The starting design is a nanobody that lies against the helices of a DUF2087 domain-containing protein from Microbacteriaceae, using its framework as well as its CDR loops.

Target: MSKFRPRDEYEALVYVIEFLARRHPAIDEDVIVGIVAEELERTSSVTVRSYIPELVERNTRRRLRDSVTPTAH

Starting nanobody: QVQLVESGGSLVQPGGSLRLSCAASGRTDDIAVYGWFRQAPGKEREFVAAINWDSGSTNYADSAKGRFTLSRDNTKNTVYLQMNSLKPDDTAVYYCAALDIYREGGRIKASLYWGQGTQVTVSS

Co-folded model of the target and the binder:
Amino acid sequence: MSKFRPRDEYEALVYVIEFLARRHPAIDEDVIVGIVAEELERTSSVTVRSYIPELVERNTRRRLRDSVTPTAH
Amino acid sequence: QVQLVESGGSLVQPGGSLRLSCAASGRTDDIAVYGWFRQAPGKEREFVAAINWDSGSTNYADSAKGRFTLSRDNTKNTVYLQMNSLKPDDTAVYYCAALDIYREGGRIKASLYWGQGTQVTVSS
Repeated sequence: MSKFRPRDEYEALVYVIEFLARRHPAIDEDVIVGIVAEELERTSSVTVRSYIPELVERNTRRRLRDSVTPTAH
Repeated sequence: QVQLVESGGSLVQPGGSLRLSCAASGRTDDIAVYGWFRQAPGKEREFVAAINWDSGSTNYADSAKGRFTLSRDNTKNTVYLQMNSLKPDDTAVYYCAALDIYREGGRIKASLYWGQGTQVTVSS
């Protein structure tokens, strides 16, 4: 029982990953996927499950913003 | 670990139909979602459709709704994109993507796999 079985809302995650990868071309897609997986892990206590893709996108986007500003102005 | 091979791209006239296939091979047991994306010359890649492998639930971009149907064959690890009423604006390379989600050592892991693409050309 170690397999993860996504719910209907999780099909949006393929869109989320591709969207974030296009918006952050300097970041390897595998890094983005790894962060998405971490943020998905953190949603285990979320009661309204239909918000999970939006929460994962927002939290992942925030983490990517912090990592791609190494030449801060 | 996962290979995706798209097929079925062709030249068709406006109003025509095509069926694209995406066959998955390798370690496919944990693939949670298959998706189709497309990229026309000079444009950003865009989402077309996605399917939850386990439930069969689908989601379509507005440009695909009513014309495209995503389905699966559980026995072949294959998804299909049936495209009807094709327009010149549908001309693009169509890419299959697979999102693998599993647990390893008690933690969620994910990988995203891409196919090589198949060319669809809608031209009179």

Residues are numbered sequentially along each chain, not by an antibody scheme. Nothing here has been tested in the lab: all structures and effects on binding are computed.

The nanobody's framework F37 and F47 rest on the target's V14, Y15 and E18, while its E44 and R45 form salt bridges with the target's R22 and E18. CDR1 and CDR2 meet the target around Y10 and E11, and CDR3 covers L13, I17, A37, L40 and E41. Each design below is compared with the incumbent, the best design so far, and every substitution is in the nanobody.

I101Y, in CDR3, is expected to hurt badly. The isoleucine only grazes the target's L13 and L40, and with tyrosine the complex can no longer be modelled with confidence. The ring may be hard to accommodate in this version of the interface.

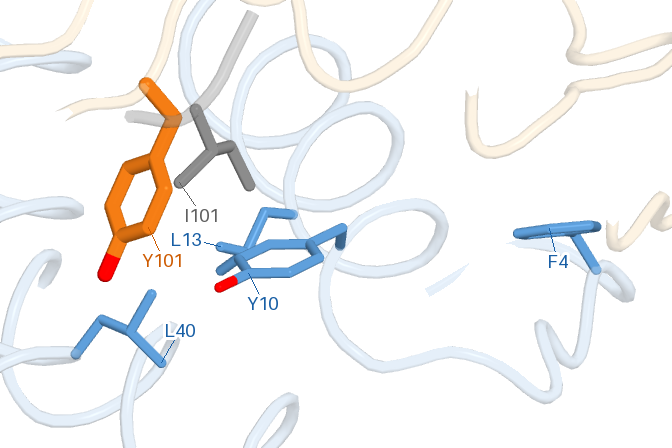
I101Y near the target's F4, Y10, L13 and L40, with the old side chain gray, the new one orange and target residues blue. Each close-up shows one of several predicted models, with close polar atoms joined by dashes; some don't hold up in repeat predictions, and the text doesn't count them.

In CDR2, S57G is predicted to be harmless. Serine donates a hydrogen bond to the target's E11, whereas glycine merely brushes it, so that bond appears dispensable. With no gain, the incumbent stays.

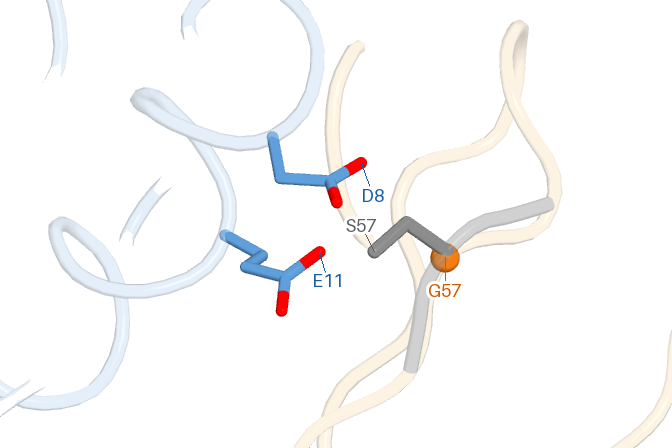
S57G beside the target's D8 and E11.

The CDR3 pair S111F and L112Y is predicted to be very harmful. S111 lightly touches the target's V33 and L112 sits against its I17, but the variant finds no reliable placement. Two rings may crowd this surface, or tyrosine's hydroxyl may suit it poorly; neither substitution can be blamed separately.

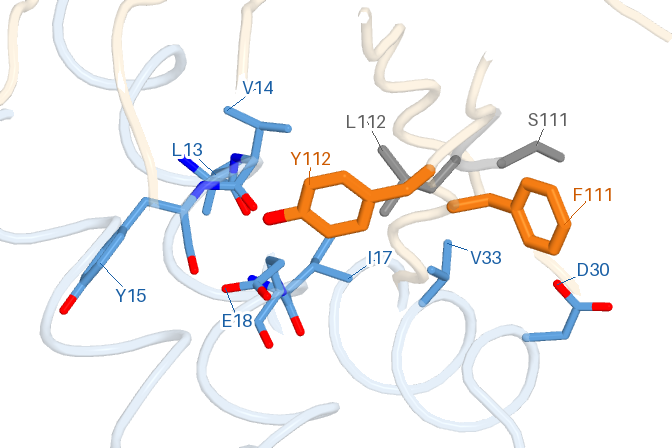
S111F and L112Y laid onto the earlier pose, near the target's V14, I17, E18 and V33.

R103K, also in CDR3, is expected to make little difference and is not kept. Arginine forms a salt bridge with the target's E41, while lysine holds no lasting contact. The nanobody's I108 also leaves the target's L40, but its R107 picks up E41 and its L112 reaches the target's E29, which may compensate.

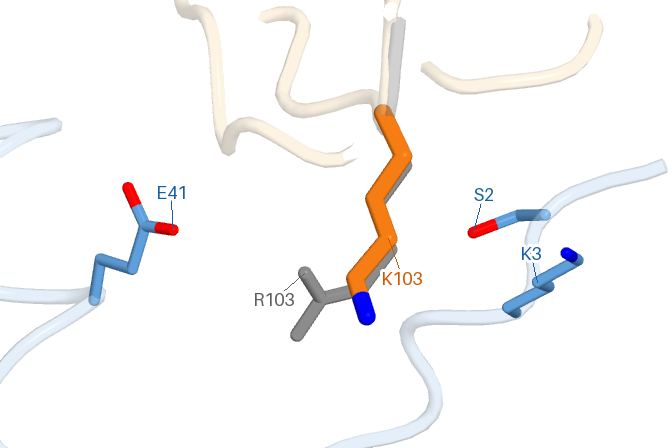
R103K with the target's S2, K3 and E41.

V33A, in CDR1, is expected to help and becomes the incumbent. Valine lies against the target's Y10, E11 and V14; alanine keeps only Y10. Meanwhile, the nanobody's L99 gains contact with V14, and its N52 hydrogen-bonds to E11 and trades the target's R7 backbone for that of D8. The smaller side chain seems to let its neighbors settle closer.

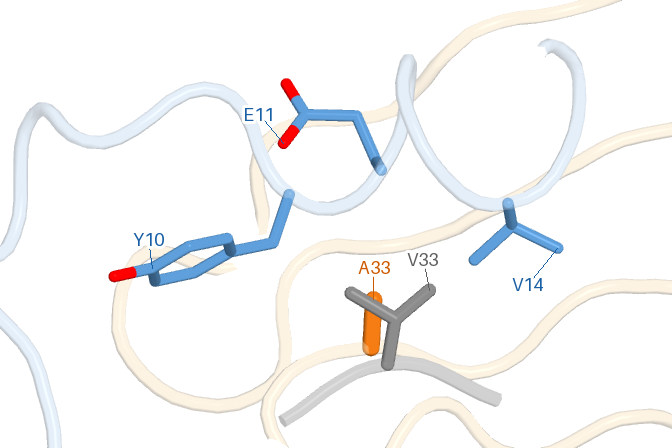
V33A against the target's Y10, E11 and V14.

Together, G35I in CDR1 and L99R in CDR3 are expected to hurt severely. G35 just reaches the target's V14, and L99 covers L13, V14 and I17. The variant has no trustworthy docked structure. Putting a charge on that hydrophobic patch is a plausible cause, as is adding bulk where glycine has none.

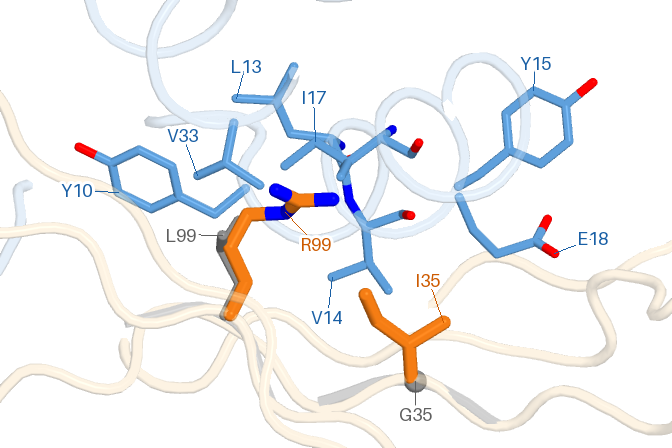
G35I and L99R laid onto the earlier pose, near the target's L13, V14 and I17.

D54V, in CDR2, is predicted to be strongly harmful. The aspartate makes only glancing contact with the target's K3, yet with valine the binding mode becomes uncertain. So slight a contact does not explain this, though the aspartate might support the loop's turn or offer a favorable charge.

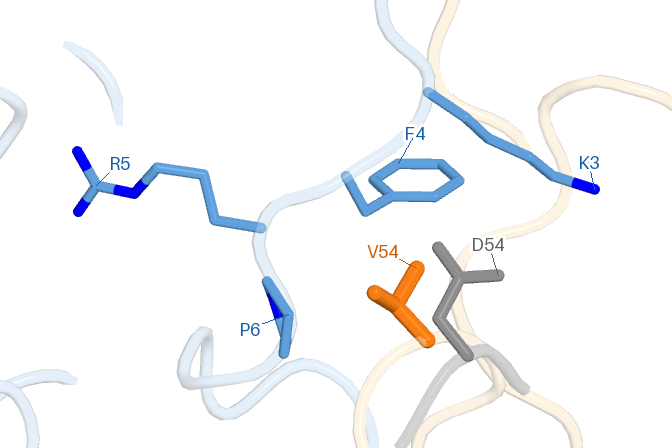
D54V laid onto the earlier pose, beside the target's K3, F4, R5 and P6.

Combining D29E in CDR1 with S55D in CDR2 is also expected to hurt a great deal. The nanobody's D29 has a backbone hydrogen bond with the target's K3, and its S55 skims the target's P6. No dependable complex emerges for the variant, and these peripheral contacts leave the cause unclear.

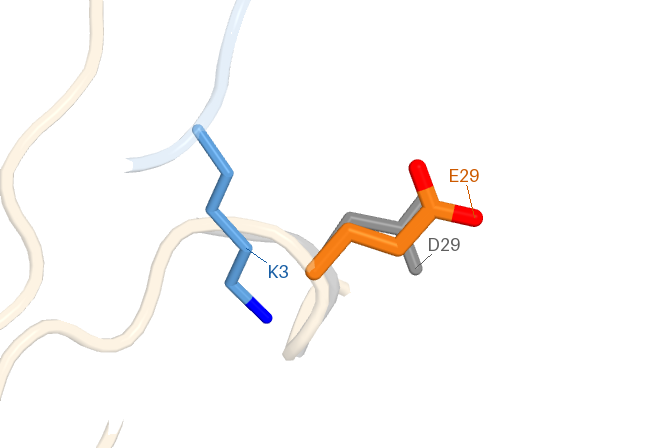
D29E laid onto the earlier pose, next to the target's K3.

L112F, in CDR3, is predicted to be helpful, and it joins V33A in the incumbent. Leucine rests on the target's I17 alone, while phenylalanine spans its V14, I17 and V33. The nanobody's A50 also gains contact with V14. A broad, nonpolar ring seems to fill this hydrophobic surface better, which suggests that aromatic bulk at 112 is not in itself the problem in the S111F and L112Y pair.

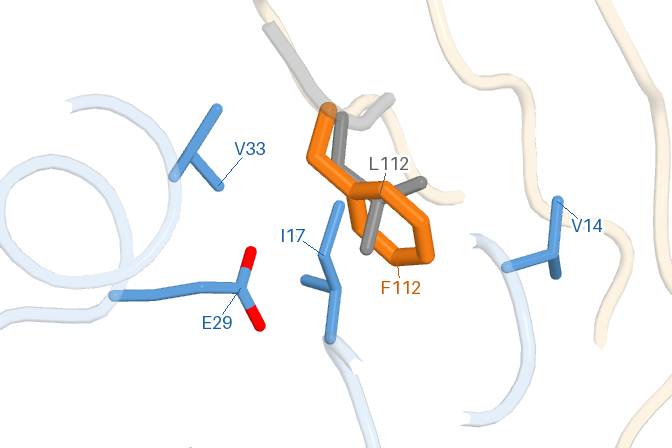
L112F among the target's V14, I17, E29 and V33.

Applied to this incumbent, I101Y is predicted to be harmless. Isoleucine now lies against the target's F4, Y10 and L40. Tyrosine gives up F4, adds A37 and hydrogen-bonds to E41, but the nanobody's L99 loses the target's L13 and V14. The gains and losses may cancel, and the substitution is dropped. Its very different outcome in the starting design shows how much the background matters.

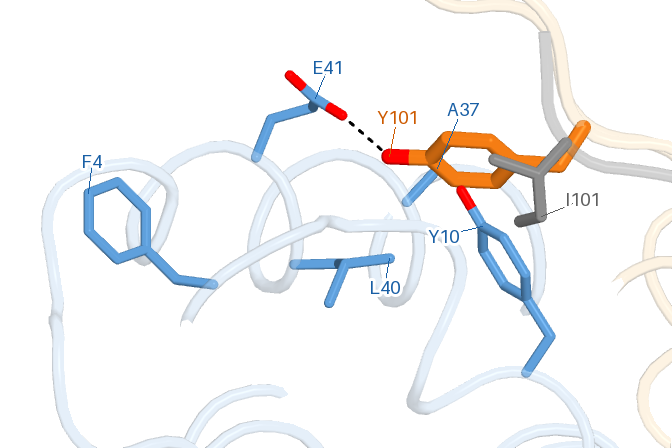
I101Y with the target's F4, Y10, A37, L40 and E41.

A110L, in CDR3, is expected to hurt. Alanine sits lightly by the target's V33 and A37, and leucine presses on its V36 and A37. However, the nanobody's F112 loses the target's V33, and its N52 loses the bond to the D8 backbone. The added bulk probably displaces more useful contacts than it creates.

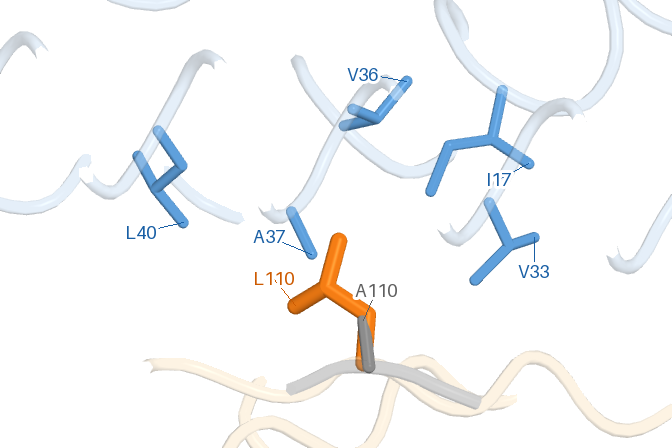
A110L near the target's V33, V36 and A37.

I51L in CDR2 and Y102I in CDR3 are jointly predicted to be helpful, and both enter the incumbent. Position 51 only grazes the target's E11 before and after, and position 102 loses a faint touch on its F4. The gains lie elsewhere: the nanobody's L99 reaches the target's Y10, and its R103 forms a salt bridge with D8 and a hydrogen bond with Y10. The loops may be repositioned, though neither substitution can be credited alone.

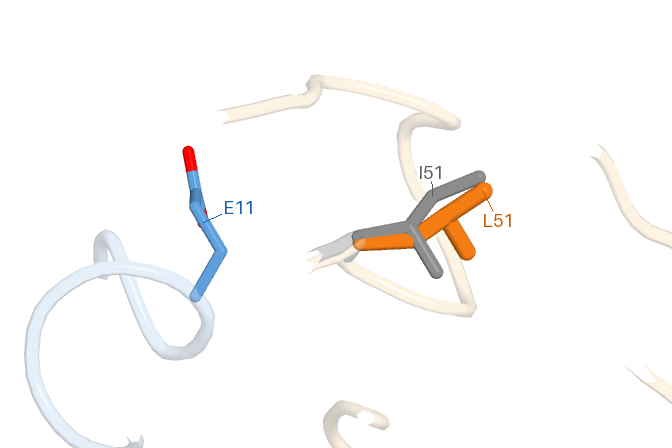
I51L beside the target's E11.

A50W, in CDR2, is expected to hurt greatly. Alanine already fits against the target's E11 and V14, and the tryptophan variant cannot be placed convincingly. There is probably no room for so large a side chain.

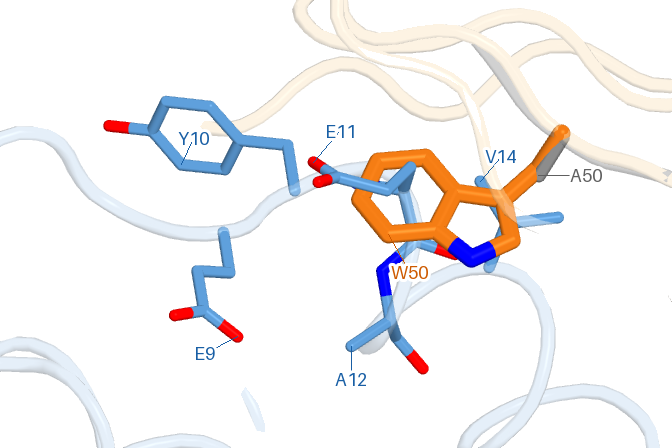
A50W laid onto the earlier pose, near the target's Y10, E11 and V14.

A50S is predicted to be harmless. Serine preserves alanine's contacts with the target's E11 and V14 and adds a hydrogen bond to the E11 backbone. That brings no net gain, so alanine stays, but it suggests that size matters more than polarity here.

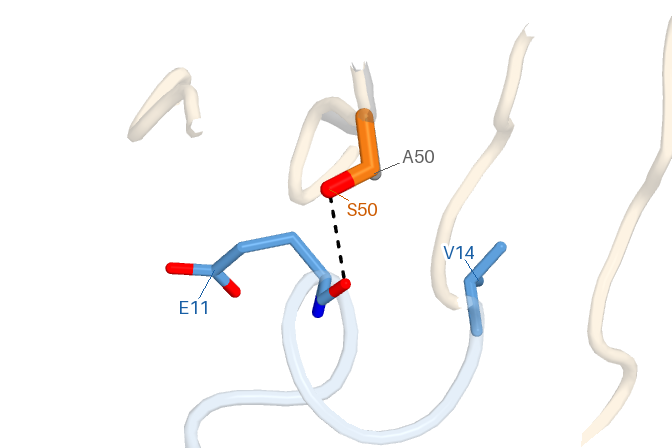
A50S against the target's E11 and V14.

The CDR2 pair L51N and S57E is predicted to be very harmful. L51 is marginally in touch with the target's E11 and S57 hydrogen-bonds to it; the variant's position on the target is unresolved. A glutamate at 57 could repel E11, or a polar residue at 51 could unsettle the loop's base.

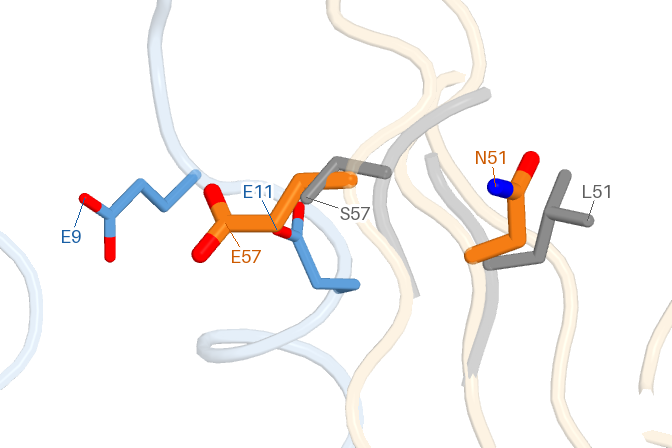
L51N and S57E laid onto the earlier pose, near the target's E9 and E11.

S57M in CDR2 with G106T in CDR3 is expected to have little effect, and the incumbent stands. Methionine gives up serine's hydrogen bond to the target's E11, while position 106 stays at the fringe of its E41. As with glycine at 57, an uncharged replacement appears to be tolerated.

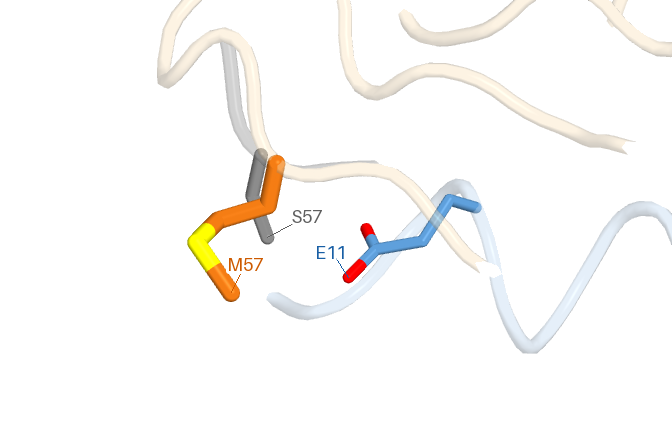
S57M next to the target's E11.

In CDR3, I101Q with R103L is expected to hurt badly. In the incumbent, I101 leans on the target's Y10, and R103 engages both D8 and Y10. The variant yields no credible complex. Leucine cannot make arginine's polar bonds and glutamine is a poorer hydrophobic partner, so either could contribute.

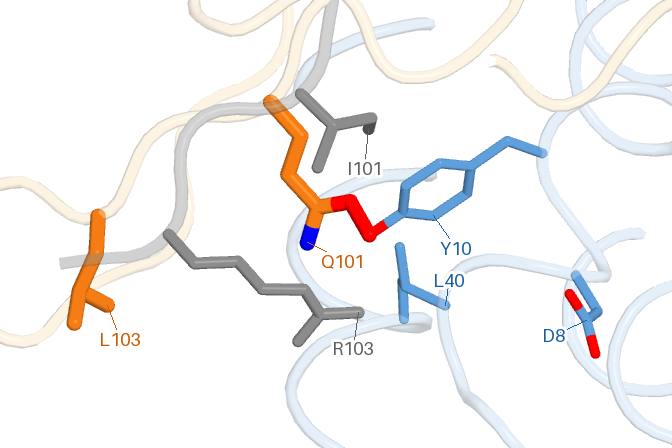
I101Q and R103L with the target's D8, Y10 and L40.

R107A, in CDR3, is predicted to be highly harmful. The arginine lies along the target's E41 and forms a salt bridge with it. Alanine is too short and uncharged to do the same, and confidence in the docked structure collapses, suggesting that R107 anchors this part of the loop.

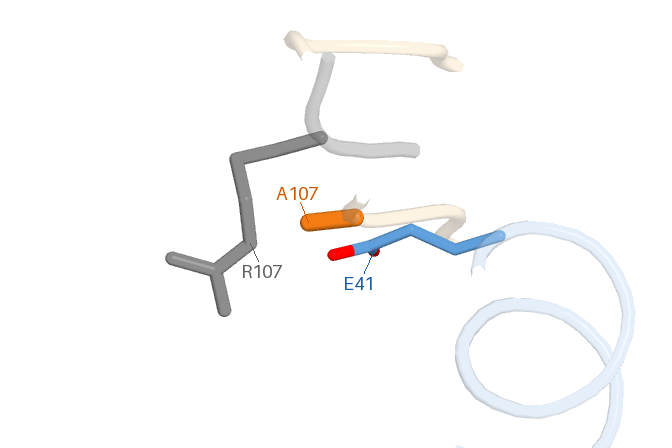
R107A laid onto the earlier pose, beside the target's E41.

The best design overall carries V33A, I51L, Y102I and L112F. It is predicted to be far better than the start, with a confidently modelled interface.

Final nanobody: QVQLVESGGSLVQPGGSLRLSCAASGRTDDIAAYGWFRQAPGKEREFVAALNWDSGSTNYADSAKGRFTLSRDNTKNTVYLQMNSLKPDDTAVYYCAALDIIREGGRIKASFYWGQGTQVTVSS

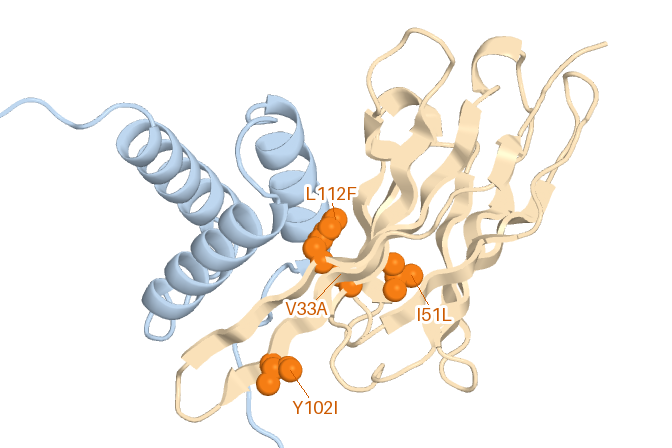
The final complex, with the target pale blue, the nanobody pale orange and the side chains that differ from the start as orange spheres.

For this target, the predictions favor a hydrophobic center ringed by complementary charges. The nanobody's L99 and F112 cover the target's V14 and I17, with L99 also reaching Y10 and I108 covering A37 and L40. Around them, the nanobody's R103 pairs with the target's D8, its R107 pairs with E41, and its N52 hydrogen-bonds to E11. The framework's F37, E44, R45, F47 and W114 hold the target's V14, Y15, E18, R22 and E29, though none of these framework residues is varied here.

The predictions also favor small side chains at nanobody positions 33, 50 and 110, and keeping D54 despite its slight contact. They argue against large residues at 50 or 110 and against removing R107. Less certainly, since the evidence comes from paired substitutions, they discourage a charge on the hydrophobic patch, a nonpolar residue at 103 and an acidic side chain facing the target's E11.